# Side-chain swaps in a minibinder against an insect PNT domain

A helical leucine, flanked by other nonpolar side chains and bordered by arginines and a lysine, marked the binding site on a PNT domain-containing protein from Neoptera. The starting binder was a 63-residue design with two helices. All structures and changes in binding described here came from computer prediction, and none was measured experimentally.

Target sequence: MQLTMGVQTELRSWEWRTCLPPCPEPELPKDPRCWSRSDVAAWLHFMAMVHHLRVPLDRFLFNGKALCLMSMDMFLGRVPLGGKLLYKDFQIRLGRAMYSSC

Starting binder sequence: SREEIIKEFKKLQKFFEEKFEAFDEAIKESKGISRELIEEMAEEFDDEFDEKFDEFWEEAKNQ

Structure prediction before any mutation:
Amino acid sequence: MQLTMGVQTELRSWEWRTCLPPCPEPELPKDPRCWSRSDVAAWLHFMAMVHHLRVPLDRFLFNGKALCLMSMDMFLGRVPLGGKLLYKDFQIRLGRAMYSSC
Amino acid sequence: SREEIIKEFKKLQKFFEEKFEAFDEAIKESKGISRELIEEMAEEFDDEFDEKFDEFWEEAKNQ
Repeated sequence: MQLTMGVQTELRSWEWRTCLPPCPEPELPKDPRCWSRSDVAAWLHFMAMVHHLRVPLDRFLFNGKALCLMSMDMFLGRVPLGGKLLYKDFQIRLGRAMYSSC
Repeated sequence: SREEIIKEFKKLQKFFEEKFEAFDEAIKESKGISRELIEEMAEEFDDEFDEKFDEFWEEAKNQ
């Protein structure tokens, strides 16, 4: 079950974004394994703003290493609408960081 | 071996799954508890995760 959401959907979102107020991306370490609890909260806030999600930030009071141990089901349990998106975004960032180290 | 690494990762996930749930219950019960105490609990939880994650990662890299 790899990426079924098309990259072209993201590109079309970028086209519309040039006509809408920008949603600033927080400055986070590229490696999510280095995220503090504050970094995790900032990431979740950003994702909630960009994707119009309701994210209970008080259910994510842990750091990036802890997030590595969260399964998709644990994300869905905390964020029923959008938890899969959060999980996948985190996994993409983690994968990029693992390759950049080598 | 790869099978041993996957097996150990699943054990670690299951161990922390219980702690994630325990932490959630503590937060739900904390509506009458100070934010200072909640943050201390979260900091100790982060420390425990960091220790166990680092131990796992070092073991996996030596495989």

That leucine, target L69, lay against binder F9, L12, F16 and F49. Binder F20, F23 and F45 covered the neighboring nonpolar surface, while D24, D46 and D54 formed salt bridges with basic target residues. Each candidate was made from the working design, the best sequence up to that point, and compared with it. Swaps always refer to binder positions.

## 1. D46→Y/F53→N

These two swaps in helix 2 weakened the modelled interaction, and no reliable pose emerged. Binder D46 had formed a salt bridge with target R37, and F53 had rested on target R33, K65 and C68. Losing either the charge or the aromatic surface could have been responsible.

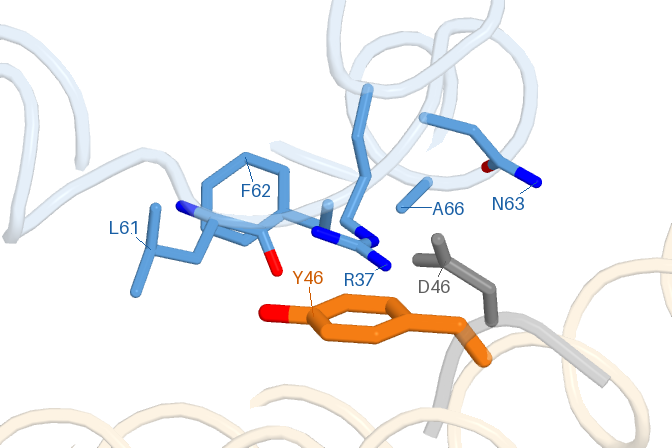
D46→Y overlaid on the earlier design's pose near target R37, L61, F62, N63 and A66, with the old side chain gray, the new one orange and target residues blue. The close-ups each come from a single predicted structure, whose polar contacts are dashed; the text counts only contacts that most of the models share.

## 2. Q13→W/E43→D

The modelled interaction was weaker with this pair, and the binder's placement was uncertain. Q13 in helix 1 had only grazed target L69, as E43 in helix 2 had grazed target R37. Tryptophan may have been too bulky, but such marginal contacts explained little.

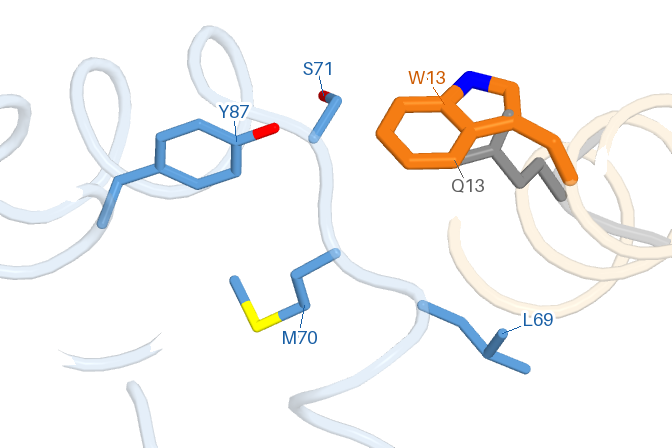
Q13→W beside target L69, M70, S71 and Y87.

## 3. L12→I/E43→P

This candidate also gave a weaker modelled interaction without a dependable pose, leaving the starting sequence as the working design. Binder L12 had packed against target L69. Isoleucine branches closer to the backbone, and proline at 43 could have disturbed helix 2, but the two effects were not separable.

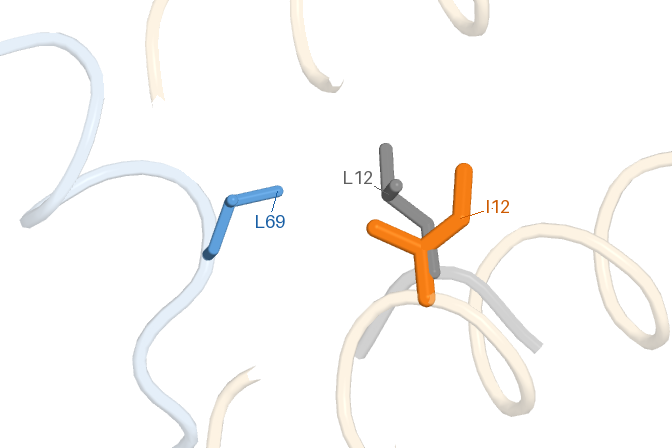
L12→I next to target L69.

## 4. Q13→M/F49→L

The modelled interaction was essentially unchanged by these swaps, which were not kept. Binder M13 packed against target L69 more fully than glutamine had. In helix 2, L49 preserved the phenylalanine's contacts with target A66 and L69 and added K65, suggesting that an aliphatic side chain could serve there.

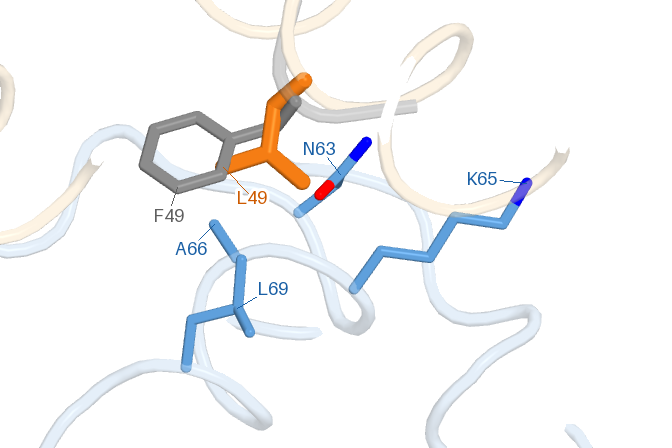
F49→L among target N63, K65, A66 and L69.

## 5. E18→P/D46→N

Together these swaps strengthened the modelled interaction, and the candidate became the working design. Position 18 in helix 1 had no persistent target contact before or after. Binder N46 gave up the salt bridge to target R37 but contacted F62 and hydrogen-bonded to the backbone of L61 and N63. An amide can donate as well as accept hydrogen bonds, which plausibly suited this target loop, although the proline may also have contributed. Binder E39 took over the pairing with R37, while D24 lost its bridge to target R78.

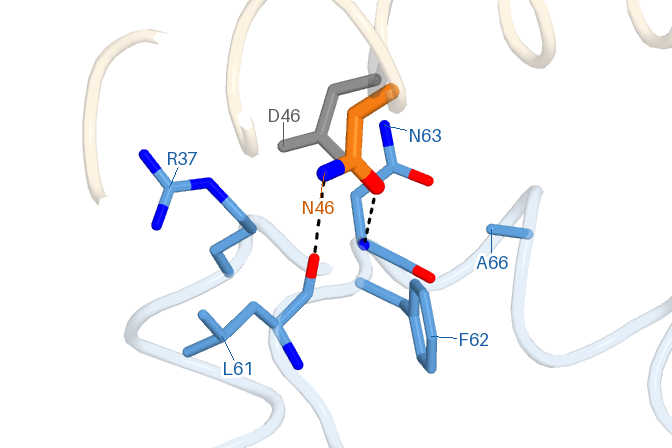
D46→N with target R37, L61, F62, N63 and A66.

## 6. F9→L

A much stronger modelled interaction followed this single swap in helix 1, and it was carried forward. Phenylalanine had packed on target L69, whereas leucine only brushed C68, L69 and L94. The gains appeared elsewhere: binder Q13 hydrogen-bonded to the target C68 backbone and contacted M70, and binder R2 reached target Y99. Despite some lost contacts, including binder F20 with target A66, the smaller side chain probably let helix 1 settle into a better position.

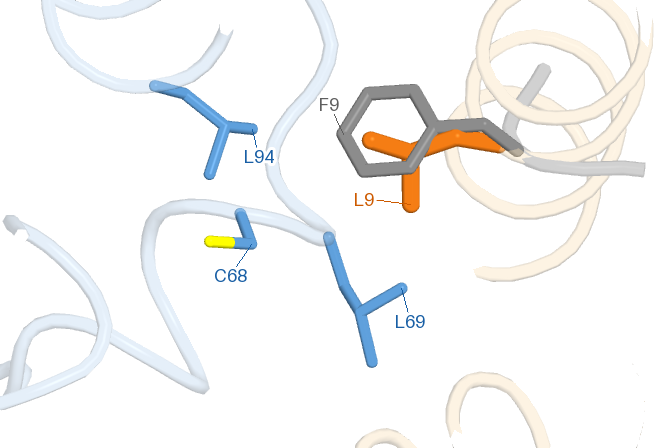
F9→L near target C68, L69 and L94, with the old binder superimposed on the new pose.

## 7. F23→L/F53→M

Replacing both phenylalanines made the modelled interaction far weaker. L23 in helix 1 kept target F62 but lost L61, and M53 in helix 2 kept target K65 and L69 but lost R33 and C68. Binder Q13 also parted from target S71 and Y87. The broad rings seemed to cover surface that the replacements could not, though neither swap was tested alone.

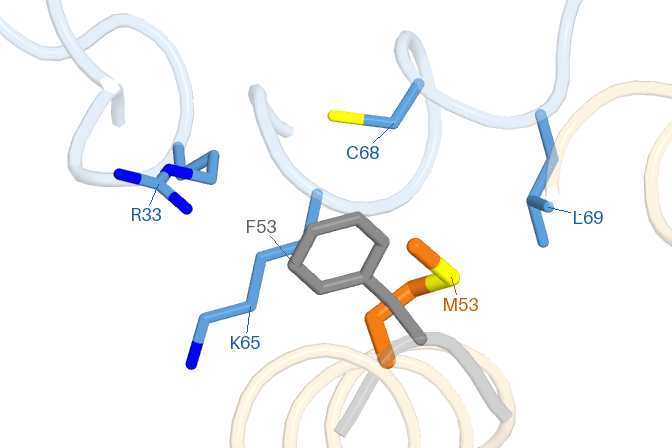
F53→M beside target R33, K65, C68 and L69.

## 8. K31→E/A42→K

With these charge changes the modelled interaction weakened sharply, and the pose could not be established. K31, in the binder's loop, had formed a salt bridge with target D58, and A42 in helix 2 had sat against target L61. Glutamate would be expected to repel D58, while lysine brought bulk and positive charge near target R37. Either could have accounted for the loss.

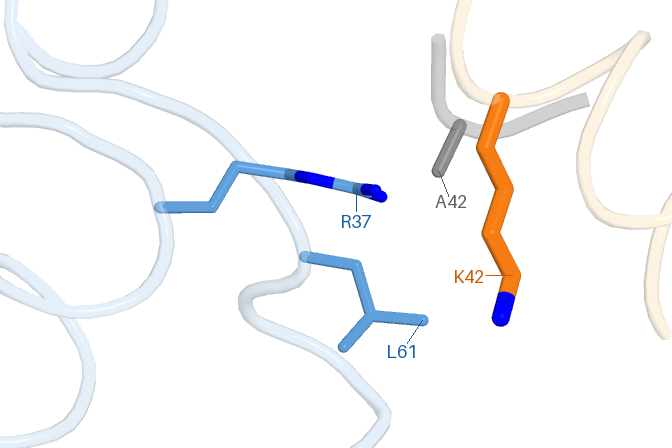
A42→K near target R37 and L61.

## 9. F20→Q

This swap alone greatly weakened the modelled interaction. F20 in helix 1 had lain against target F62, L69, M70 and M74, with a hydrogen bond from its backbone to target R78. Of these partners, glutamine retained only the methionines. A polar amide was apparently a poor filler for this hydrophobic patch, even with binder D24 again bridging to R78.

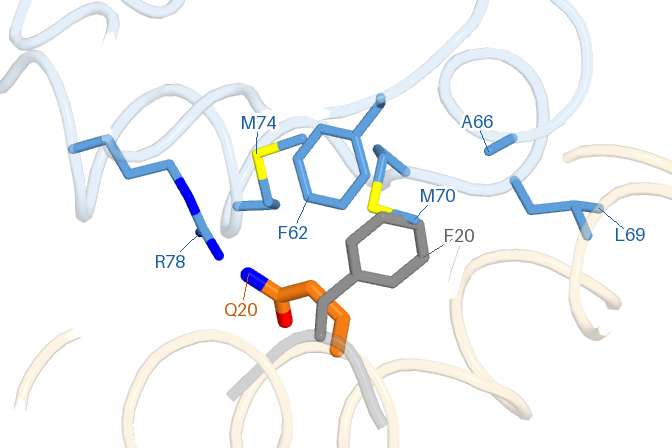
F20→Q amid target F62, A66, L69, M70, M74 and R78.

## 10. N46→D

Restoring the original aspartate left the modelled interaction much weaker. Binder D46 recovered the salt bridge to target R37 and kept a hydrogen bond to the N63 backbone, but lost the one to the L61 backbone. Binder K31 also lost its pairing with target D58. This reversal isolated the value of asparagine in the working design, most likely as a hydrogen-bond donor, a role a carboxylate cannot fill.

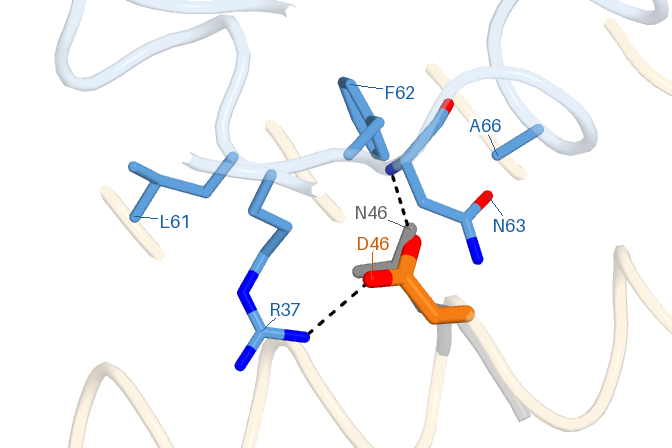
N46→D with target R37, L61, F62, N63 and A66.

## 11. F20→W/K52→I

The modelled interaction became far weaker with these swaps. Binder W20 kept the phenylalanine's nonpolar partners, added target A66 and hydrogen-bonded to the L69 backbone, but lost the bond to R78. I52 in helix 2 packed on target L69, which lysine had scarcely reached. However, binder F16 lost L69 and binder N46 lost its packing on target N63, so the new side chains may have crowded out established contacts.

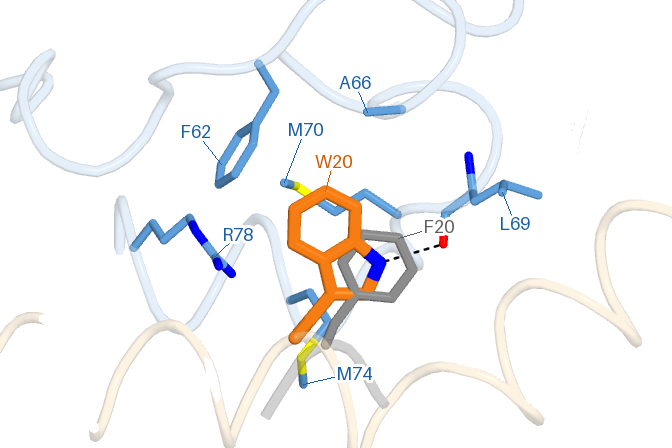
F20→W amid target F62, A66, L69, M70, M74 and R78.

## 12. R2→L/I5→T

Two swaps at the start of helix 1 produced a stronger modelled interaction and were adopted into the working design. Binder L2 contacted target M98 as well as Y99, where arginine had reached only Y99. T5 stayed against M98, as isoleucine had. Leucine's nonpolar surface offered a plausible explanation, but its effect was not separated from the threonine's.

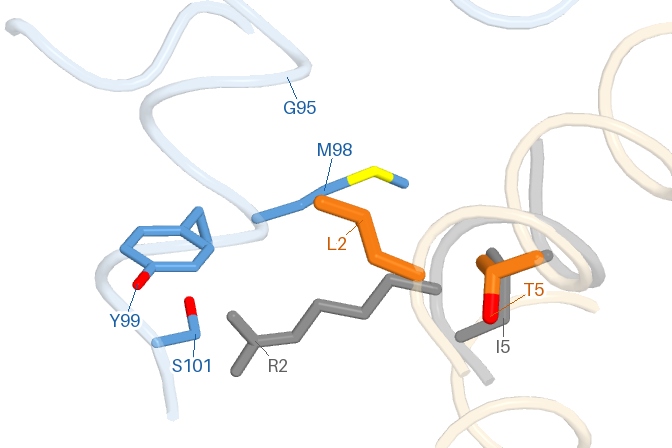
R2→L/I5→T near target G95, M98, Y99 and S101.

## 13. D54→E

Lengthening this helix 2 acid by one methylene weakened the modelled interaction considerably. The salt bridge to target K65 persisted, binder D50 lost its packing on K65, and binder W57 gained target R33. These modest changes did not explain so large an effect.

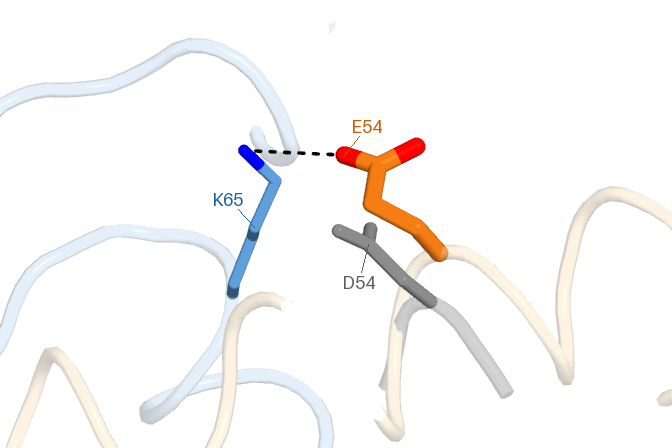
D54→E facing target K65.

## 14. D50→N

This helix 2 swap made no appreciable difference to the modelled interaction and was not retained. Like aspartate, binder N50 hydrogen-bonded to target N63 and lay against K65, and it added a hydrogen bond to the target A66 backbone. The position appeared to depend more on a short polar group than on charge.

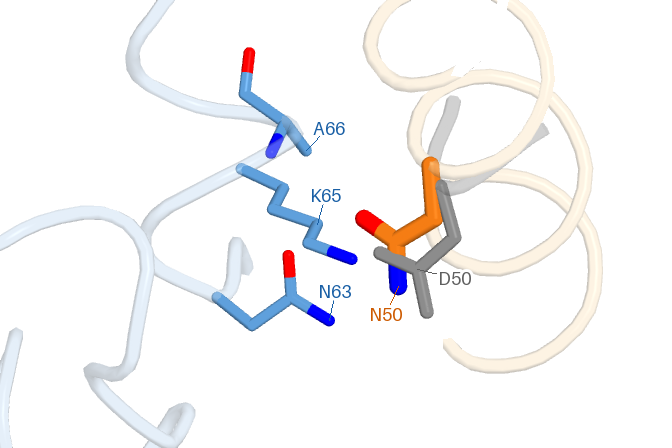
D50→N beside target N63, K65 and A66.

## 15. Q13→F/W57→L

The result of this pair was a far weaker modelled interaction. Binder Q13 had been hydrogen-bonded to target Y87 and the C68 backbone while resting on L69, M70 and S71. Phenylalanine, unable to make those bonds, only skimmed L69 and M74. Near the end of helix 2, L57 lost the tryptophan's contact with target M98, and binder L2 also left M98 and Y99. Both swaps removed contacts, so neither could be singled out.

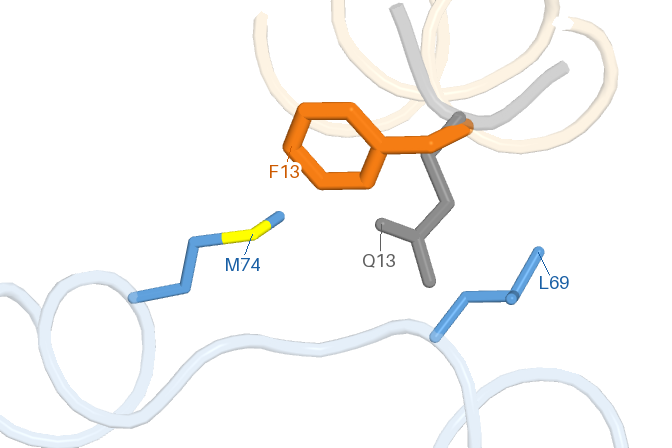
Q13→F near target L69 and M74, with the old binder superimposed on the new pose.

## 16. L2→Q/D54→Q

Introducing two glutamines markedly weakened the modelled interaction. Binder Q2 made no lasting contact where leucine had met target M98 and Y99, and neutral Q54 could not keep the salt bridge to target K65. Binder Q13 also lost target C68, M70 and S71, consistent with a shift of helix 1.

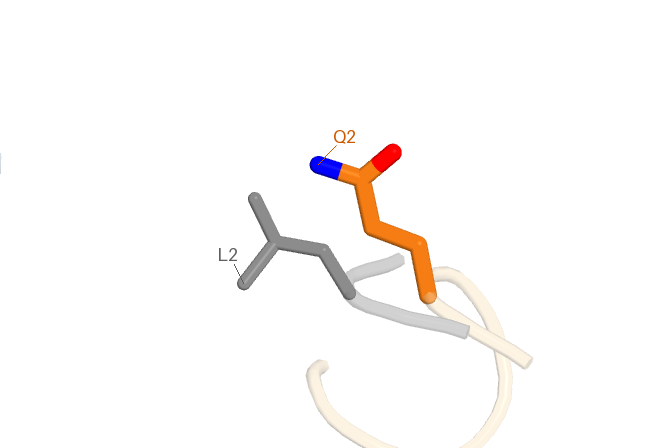
L2→Q with the old binder superimposed on the new pose and no target residue near enough to draw.

## 17. F23→W/F53→W

Enlarging both rings gave a much weaker modelled interaction. Binder W23 still contacted target L61 and F62, and W53 still contacted target R33, K65, C68 and L69. Farther away, binder Q13 lost its hydrogen bonds to target C68 and Y87. The extra bulk may have displaced the binder enough to break them.

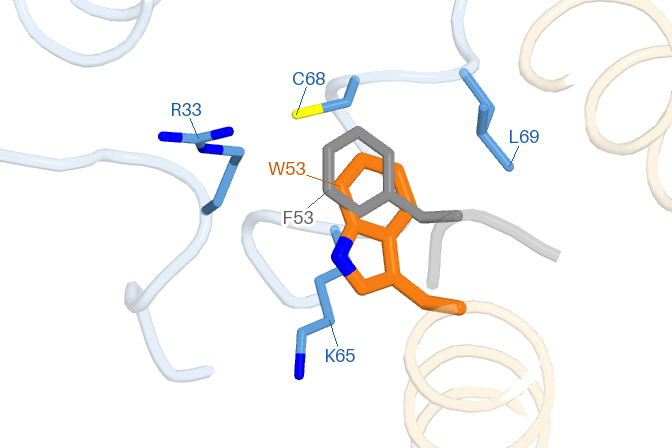
F53→W beside target R33, K65, C68 and L69.

## 18. F20→L

The modelled interaction weakened greatly with leucine at this position. It reached the same nonpolar target residues as phenylalanine, but its backbone no longer bonded to target R78, which paired with binder E21. Binder Q13 lost target Y87, and binder E17 lost packing on target S71. Given the glutamine and tryptophan results, the patch seemed to require phenylalanine's size and shape as well as its hydrophobicity.

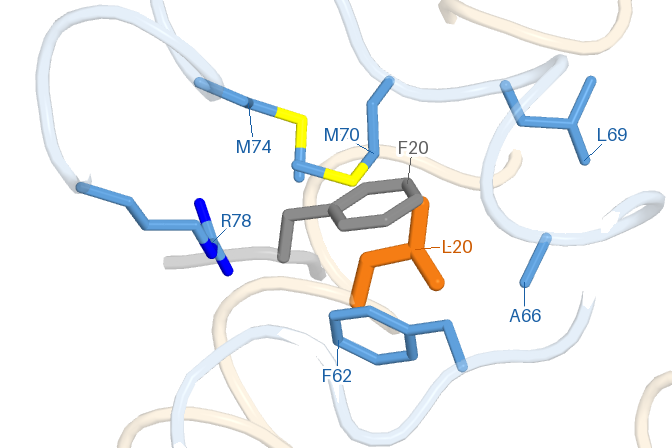
F20→L amid target F62, A66, L69, M70, M74 and R78.

## 19. L12→W/K52→M

This candidate had a weaker modelled interaction and was set aside. In helix 1, W12 made only glancing contact with target L69, against which leucine had packed. In helix 2, M52 lost the lysine's faint contact with the same residue. The large indole may have fitted poorly there, though the swaps were not tested separately.

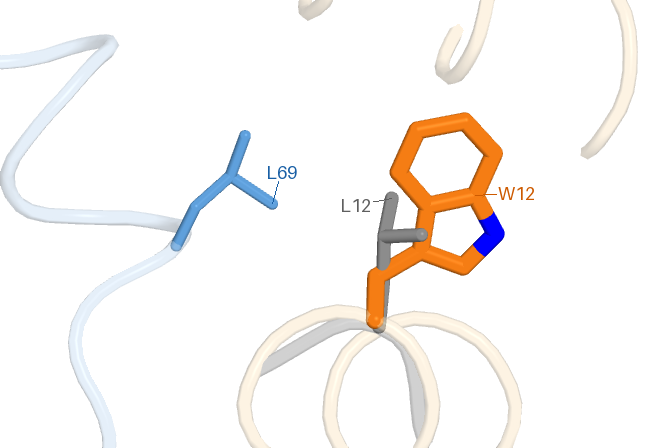
L12→W next to target L69.

## Final design and interface preferences

The best design overall was candidate 12, which carried R2→L/I5→T/F9→L/E18→P/D46→N. Its modelled interaction was far stronger than that of the starting binder, and its interface was predicted with confidence.

Final binder sequence: SLEETIKELKKLQKFFEPKFEAFDEAIKESKGISRELIEEMAEEFNDEFDEKFDEFWEEAKNQ

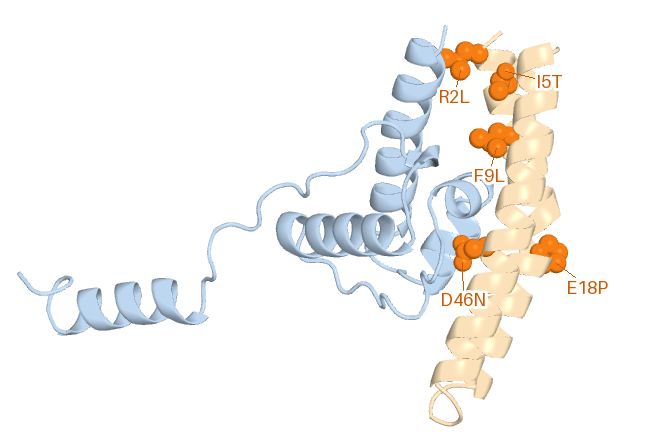
The final complex, with the target pale blue, the binder pale orange and side chains that differ from the start as orange spheres.

The predictions favored a closely fitted nonpolar core, with binder L12, F16, F49 and F53 around target L69, and F20, F23 and F45 over target F62 and its neighbors. Single swaps supported phenylalanine at 20 and the smaller leucine at 9. Paired swaps suggested keeping phenylalanine at 23 and 53, and covering the surface around target M98 with L2 and W57, while leucine appeared acceptable at 49.

Among polar positions, the predictions favored asparagine at 46 for the backbone of target L61 and N63, and aspartate at 54 for target K65. Either residue served at 50. Binder Q13 bonding to target C68 and Y87, and K31 pairing with target D58, also marked the best design, though neither was swapped alone.

The predictions argued against aspartate at 46, glutamate at 54 and any tested replacement for F20. Less directly, they disfavored tryptophan in the core, aromatic rings at 13, and an acid at 31 combined with lysine at 42. Added local contacts were often no benefit when established ones elsewhere were lost.